# Designing a minibinder against a DUF424 family protein

The target is a DUF424 family protein from Candidatus Diapherotrites.

Target sequence: MLYCKMHNLQNTFILACCDKELIGKTLKDDQREVFIDENFYKGKLIDEPKLAGLLKEAESINLFGKKSVGVAIEKGFISATDIITIDGIEHAIIMKV

Starting binder: MSMEEILRRAARRLGLARDLDSEVEIYDLGRVGWISIRVTPEPDGRRIRASVLLKTRRGSRNITKVYDIRPDETEEDAVVRAILEALAQ

Modelled complex:
């Protein structure tokens, strides 16, 4: 299960999605720090097939976690080389255009 | 609150990962690239100056603009708006 929120900010659709267990965590390693903010990610609780449909609708996509990133790879939005890892957690950003 | 802290709060609201190796505020966009942000208040206390450098594989964009803090928003809101404008270019 995944938390997913579609933002409409200044006419740009941003899809924020993370694996459920990541909500509220601070991910920090030697290179980077990020907070998995529930205000950005915690919208609806969805499954992977639902995320696959939503990936088509957004102009910018921000994904955290193996399940979330895995859907984007499986559906061809990115490849494994487009993924980074922060504190052992997979992360990908997709910017269409 | 300092403008640096306001900037970090704005970036957090947009899910941006902060680069820990830089002395300036750089936010990682994964394999897309990175974004460097600097904000300063204008002397009138009603506006902010935002300088945003977006570096991607396709090139770079550097935007420096002064943004009014709207009556219904905070400094943080104005910074969010500045970042979004730079990302949309």
């Amino acid at each position: 299960m995944l938390y997913c929120k579609m933002h409409n900010l200044q006419n740009t659709f941003i899809l924020a999605c993370c694996d459920k267990e990541l909500i509220g965590k601070t991910l920090k390693d030697d290179q980077r720090e990020v907070f998995i903010d529930e205000n950005f990610y915690k919208g609806k609780l969805i499954d992977e097939p639902k995320l696959a449909g939503l990936l088509k609708e957004a102009e910018s996509i921000n994904l955290f976690g193996k399940k979330s990133v895995g859907v984007a790879i499986e559906k061809g939005f990115i490849s494994a080389t487009d993924i980074i890892t922060i504190d052992g957690i997979e992360h990908a950003i997709i910017m269409k255009v | 609150m300092s403008m640096e802290e306001i900037l970090r709060r704005a970036a957090r609201r947009l899910g941006l990962a902060r680069d820990l190796d830089s002395e300036v505020e750089i936010y990682d966009l994964g394999r897309v690239g990175w974004i460097s942000i600097r904000v300063t208040p204008e002397p009138d206390g009603r506006r902010i100056r935002a300088s945003v450098l977006l570096k991607t594989r396709r090139g770079s964009r550097n935007i420096t603009k002064v943004y009014d803090i709207r009556p219904d928003e905070t400094e943080e809101d104005a910074v969010v708006r500045a970042i979004l404008e730079a990302l949309a270019q």

All structures and binding effects here come from computation, not measurement.

## Valine in place of Ala17, tyrosine in place of Leu20

Scoring binder Val17 with Tyr20 suggests far poorer binding, and the starting design stays the running best. Ala17 rests on target Val34, while Leu20 lies against the target's Lys28 and Gln31 to Glu33. The candidate has no reliable pose, so crowding by these larger side chains is only a guess.

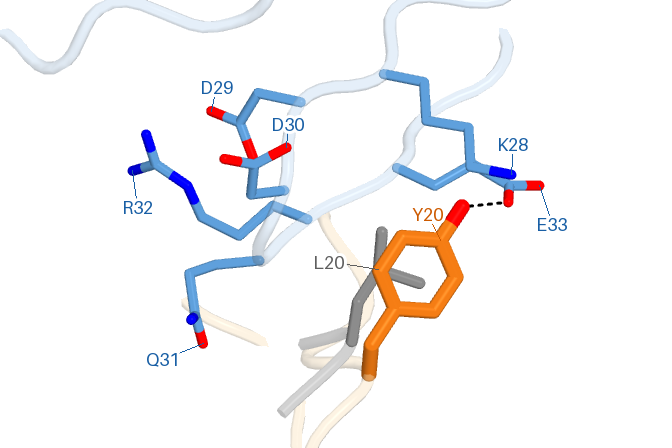
Tyrosine in place of Leu20 beside target Lys28 to Glu33, with the old side chain gray, the new orange and target residues blue. Each close-up shows one of several predicted models, with close polar atoms joined by dashes; the discussion ignores those that don't recur across predictions.

## Phenylalanine in place of Arg13, tyrosine in place of Arg18

Against the target, this pair makes for a worse predicted binder and is dropped. Binder helix residue 13 goes from grazing target Phe40 to resting on target Leu9. In the loop, Tyr18 keeps the backbone hydrogen bond to target Glu33 but cannot form arginine's salt bridge, a plausible cost.

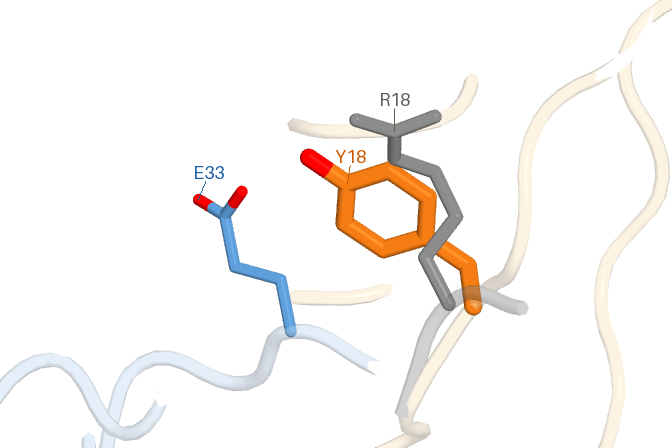
Tyrosine in place of Arg18, beside target Glu33.

## Leucine in place of Arg13, isoleucine in place of Ala17

In the Leu13, Ile17 binder, predicted binding is greatly diminished, and neither replacement is kept. No dependable pose emerges. Arg13 only skims target Phe40, so suspicion falls on the branched isoleucine, which may not fit alanine's place against target Val34.

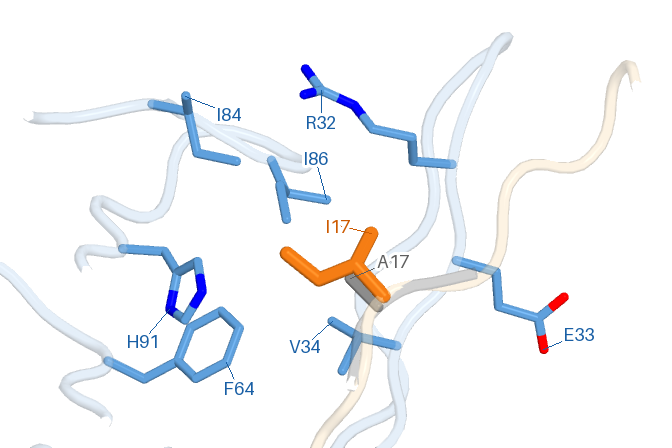
Isoleucine in place of Ala17, among target residues including Val34, Phe64 and Ile86.

## Serine in place of Asp21

Carrying Ser21, the binder forms a stronger predicted interaction and becomes the running best. This loop position is peripheral: aspartate brushes target Asp30 and Gln31, serine only Gln31. No new contact explains the gain, though removing a negative charge near Asp30 may ease repulsion.

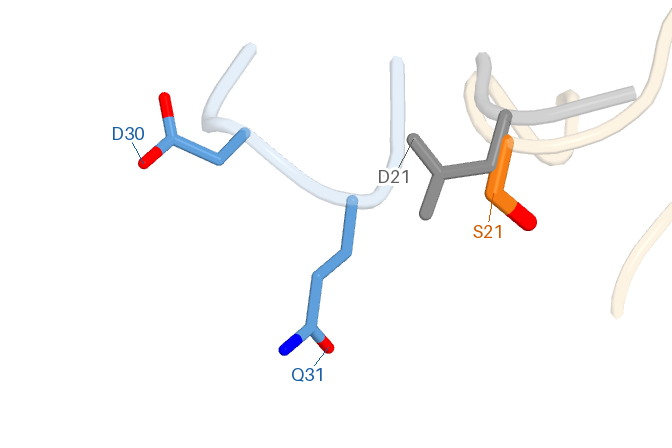
Serine in place of Asp21, near target Asp30 and Gln31.

## Aspartate in place of Arg18, isoleucine in place of Arg58

Introduced into this binder, Asp18 and Ile58 are a large setback for predicted binding and are discarded. Arg18 bonds through its backbone to target Glu33, while loop residue Arg58 hardly reaches target Val97. An acid beside Glu33 could repel it, but there is no credible pose to check.

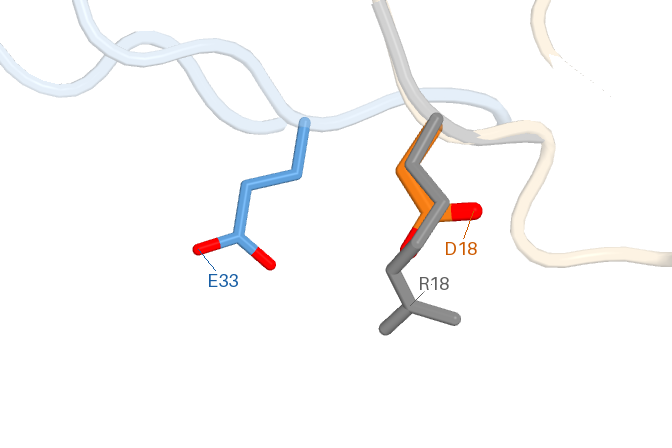
Aspartate in place of Arg18, beside target Glu33.

## Valine in place of Leu84, isoleucine in place of Glu85

Scoring Val84 with Ile85 suggests essentially unchanged binding, so the running best stands. On the binder's second helix, valine keeps leucine's contacts with target Leu9 and Gln10. Isoleucine sits closer against Gln10 than glutamate does, without net benefit.

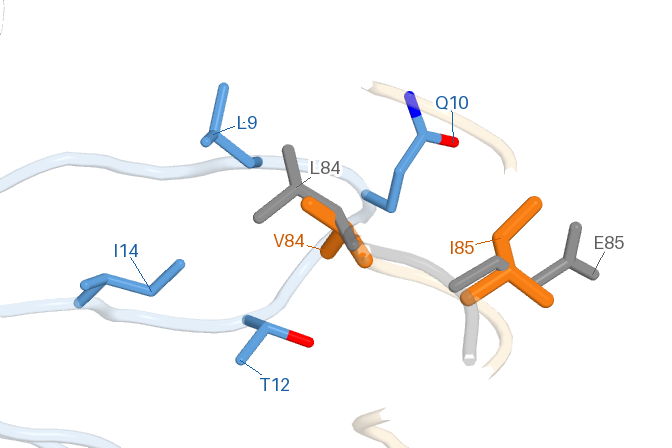
Valine in place of Leu84 and isoleucine in place of Glu85, near target Leu9 and Gln10.

## Alanine in place of Leu29, lysine in place of Arg58

This pair makes for a far worse predicted binder and is set aside. Shortening binder strand residue 29 nearly removes its contact with target Ile93, and Lys58 finds no lasting partner. Binder Val32 also leaves Ile93, and binder Arg31 loses a salt bridge to target Asp82. Reduced hydrophobic packing is a likely contributor.

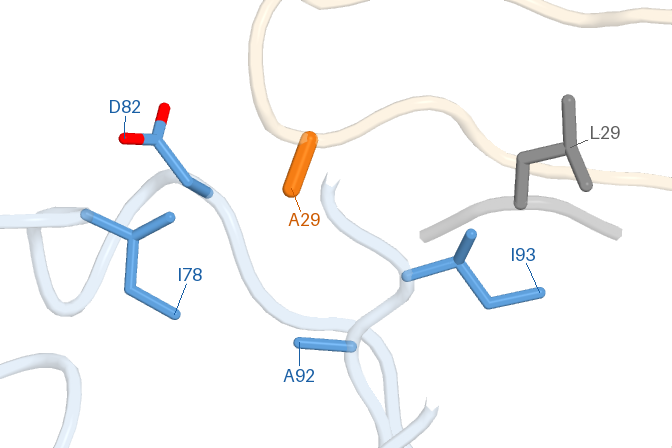
Alanine in place of Leu29 near target Ile93 and Asp82, with the old binder overlaid on the new pose.

## Valine in place of Arg12, lysine in place of Leu14

With Val12 and Lys14 in the binder's first helix, predicted binding is sharply diminished, and both are dropped. Arg12 lies on target Phe35, and Leu14 grazes target Phe40 and Asn62. Lost reach or a charge beside Phe40 could be responsible; the pose is too uncertain to tell.

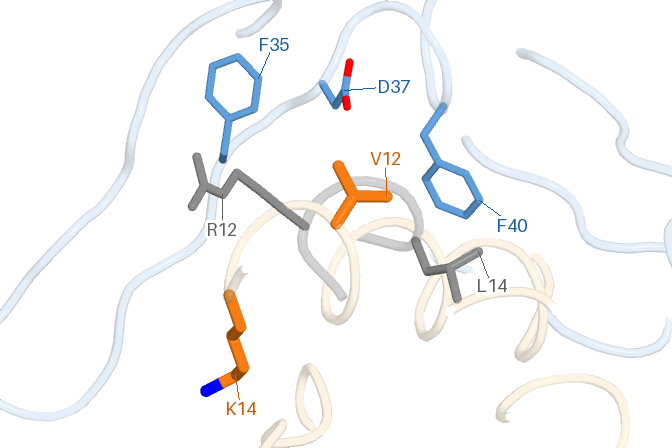
Valine in place of Arg12 and lysine in place of Leu14, overlaid on the earlier pose near target Phe35, Asp37 and Phe40.

## Glutamate in place of Ala17 and of Arg58

Carrying both glutamates, the binder forms a far weaker predicted interaction than the running best, which stays. No trustworthy pose results. Binder Arg58 is marginal, whereas Ala17 meets target Val34, a nonpolar partner probably ill suited to a long, charged side chain.

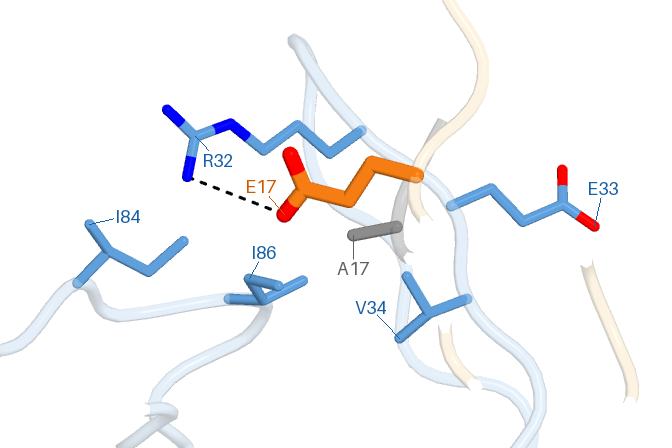
Glutamate in place of Ala17, near target Val34, Ile84 and Ile86.

## Isoleucine in place of Leu14, phenylalanine in place of Leu29

Introduced together, Ile14 and Phe29 are a setback for predicted binding and are not kept. Binder Ile14 settles against target Phe40, and Phe29 reaches target Met95 as well as Ile93. Packing grows elsewhere too, but the salt bridge from binder Arg31 to target Asp82 disappears. The contacts do not clearly explain the decline.

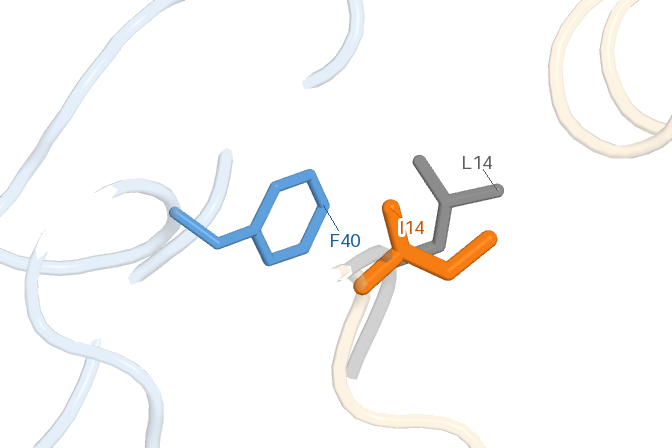
Isoleucine in place of Leu14, beside target Phe40.

## Valine in place of Ala17, asparagine in place of Gly30

Scoring Val17 with Asn30 suggests far poorer binding, and the candidate is dropped. Binder Val17 adds target Arg32, Ile86 and His91 to its Val34 contact. On the binder's strand, Asn30 presses on target Ile84 and Ile93 and hydrogen-bonds to the His91 backbone, while binder Val32 loses Ile93. The extra contacts may reflect crowding where small residues fit.

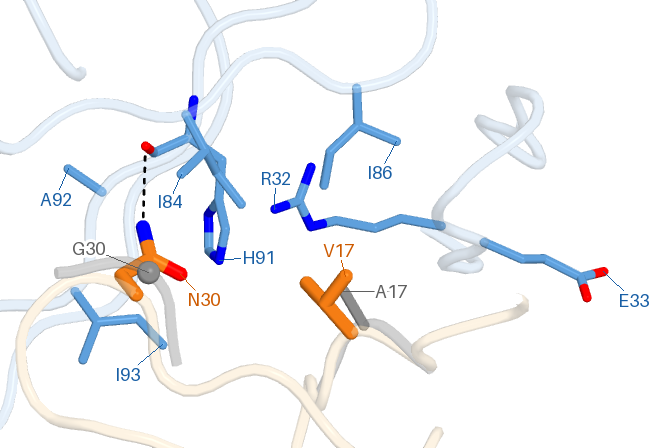
Valine in place of Ala17 and asparagine in place of Gly30, near target Ile84, Ile86, His91 and Ile93.

## Glutamate in place of Ala17, arginine in place of Leu20

Against the target, this pair makes for a far worse predicted binder and is discarded. Both replacements put charges where nonpolar binder residues meet the target's Lys28 to Val34 stretch. No convincing pose forms, as with the earlier Glu17 candidate, which points tentatively to the glutamate.

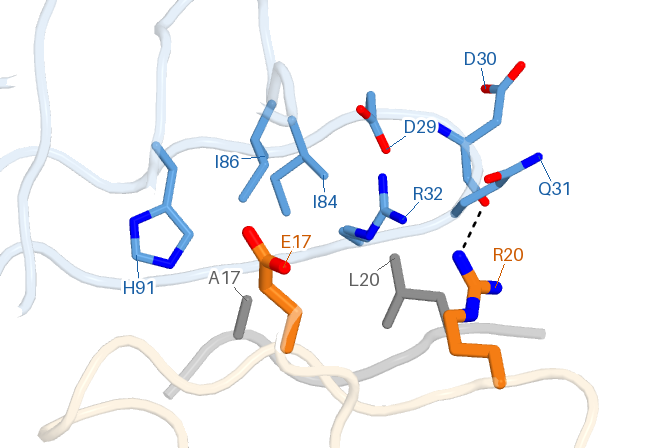
Glutamate in place of Ala17 and arginine in place of Leu20, near target Asp29 to Arg32, Ile84 and Ile86.

## Phenylalanine in place of Arg18, arginine in place of Leu29

In the Phe18, Arg29 binder, predicted binding is diminished, and the running best stands. Phe18 retains the backbone bond to target Glu33, but Arg29 leaves target Ile93, perhaps because charge suits that hydrophobic surface poorly. The pose shifts: binder Arg8 and Arg12 pair with target Glu33 and Asp37, while binder Ala17 loses target Val34 and binder Asp28 loses its salt bridge to target Arg32.

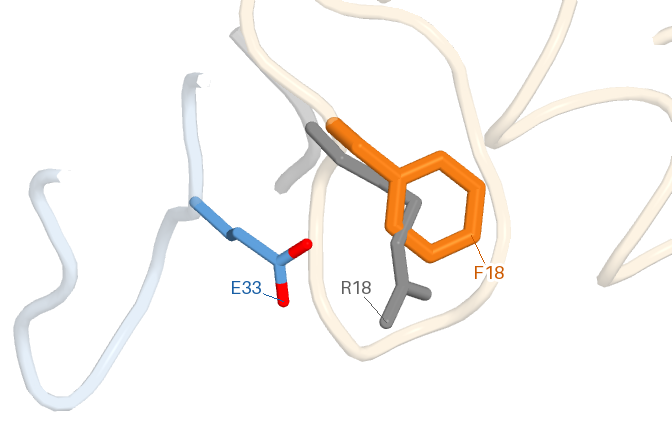
Phenylalanine in place of Arg18, beside target Glu33.

## Valine in place of Asp19, serine in place of Arg31

Carrying these loop replacements, the binder forms a stronger predicted interaction and becomes the running best. Val19 lightly touches target Arg32 as well as Gln31. Ser31 stays against target Asp82 without arginine's salt bridge, which thus appears dispensable. Shedding an acid near target Asp30 and Glu33 may help, though neither replacement is isolated.

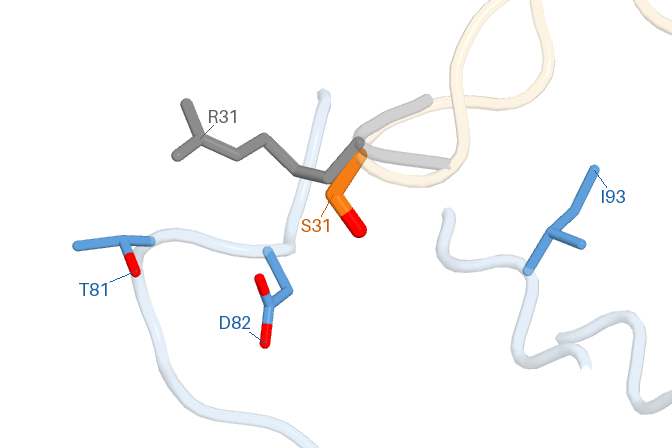
Serine in place of Arg31, near target Thr81, Asp82 and Ile93.

## Arginine in place of Leu20, valine in place of Leu84

Introduced into this binder, Arg20 and Val84 improve predicted binding, and both join the running best. Arg20 preserves leucine's packing and backbone bond to target Gln31, and adds a hydrogen bond to the target's Asp29 backbone despite the nearby positive charge of target Lys28. Val84 still rests on target Leu9. Its earlier pairing was neutral, so arginine is the likelier contributor, which also strengthens the case against Glu17.

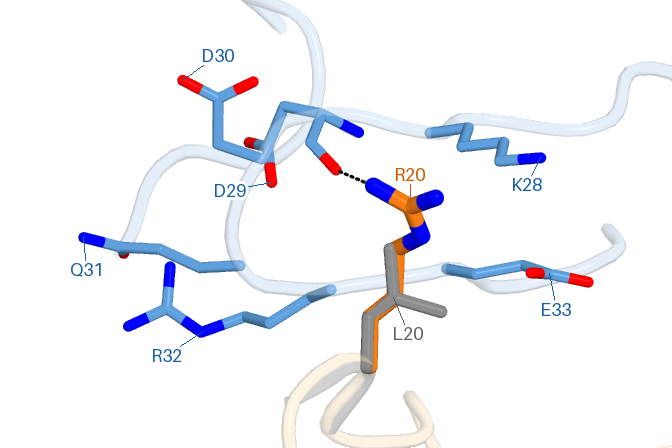
Arginine in place of Leu20, beside target Lys28 to Glu33.

## Glutamate in place of Val19

Scoring Glu19 suggests poorer binding, so valine stays. Both only brush target Gln31, and binder Ser31 even gains a hydrogen bond to target Asp82. The contacts offer no explanation, but the result fits the earlier gain when Asp19 was removed: this loop position seems to disfavor negative charge.

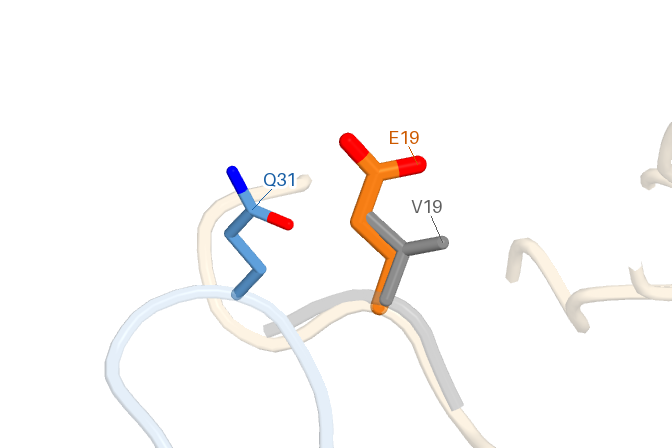
Glutamate in place of Val19, near target Gln31.

## Isoleucine in place of Leu14, serine in place of Val84

This pair makes for a worse predicted binder and is dropped. Binder Ile14 remains peripheral, near target Phe40 and Asn62. Small, polar Ser84 largely gives up target Leu9, and binder Glu85 takes over from Arg81 against target Gln10. Lost hydrophobic contact may matter, though Ile14 also appeared in an earlier weaker candidate.

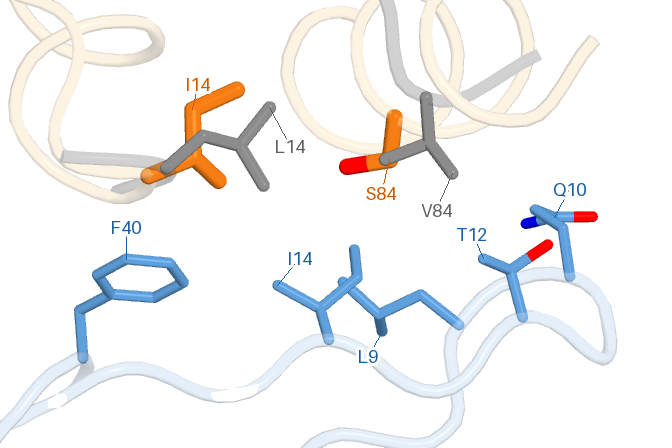
Isoleucine in place of Leu14 and serine in place of Val84, near target Leu9, Gln10 and Phe40.

## Tryptophan in place of Val84, isoleucine in place of Leu87

With Trp84 and Ile87, predicted binding is diminished, and neither is kept. Tryptophan spreads from target Leu9 onto Gln10, Thr12, Ile14 and Ser60, and hydrogen-bonds to the Leu9 backbone. Binder Ile87 keeps leucine's contact with target Met95. The contacts alone do not explain the loss, though the ring may be too bulky.

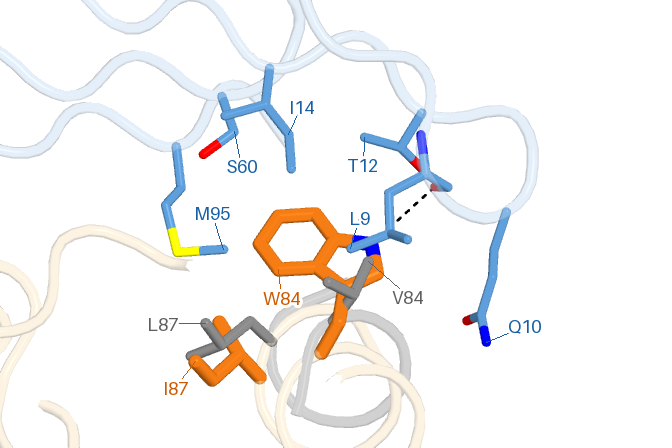
Tryptophan in place of Val84 and isoleucine in place of Leu87, near target residues including Leu9, Ile14 and Met95.

## What the predictions favor

The best design carries Val19, Arg20, Ser21, Ser31 and Val84. It has a confidently modelled interface and far better predicted binding than the start.

Final binder: MSMEEILRRAARRLGLARVRSSEVEIYDLGSVGWISIRVTPEPDGRRIRASVLLKTRRGSRNITKVYDIRPDETEEDAVVRAIVEALAQ

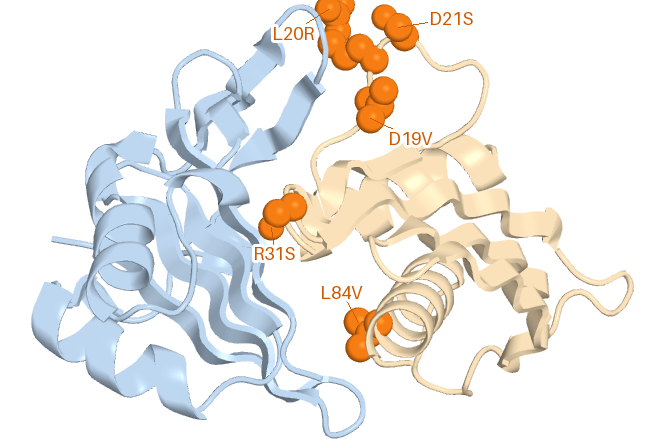
The final complex, target pale blue and binder pale orange, with side chains that differ from the start as orange spheres.

The predictions favor a binder loop that follows the target's Gln31 to Val34 stretch. Small Ala17 meets target Val34, Arg18 supplies a backbone bond and salt bridge to target Glu33, and Arg20 combines packing with hydrogen bonds to the target's Asp29 and Gln31 backbone. Uncharged residues are preferred to acids at binder positions 19 and 21.

Medium-sized aliphatic side chains suit the hydrophobic surfaces: binder Leu29 and Val32 on target Ile93 and Met95, Leu87 on Met95, and valine or leucine at 84 on target Leu9. Around them, binder Arg12 rests on target Phe35 and Arg81 on Gln10, while binder Asp28 and Arg57 pair with target Arg32 and Asp82. Serine suffices at binder position 31.

The models argue against enlarging binder Ala17, replacing Arg18 or Leu29, or making position 84 polar or very bulky, although all of this evidence comes from paired replacements. Added contacts alone do not make a better predicted binder.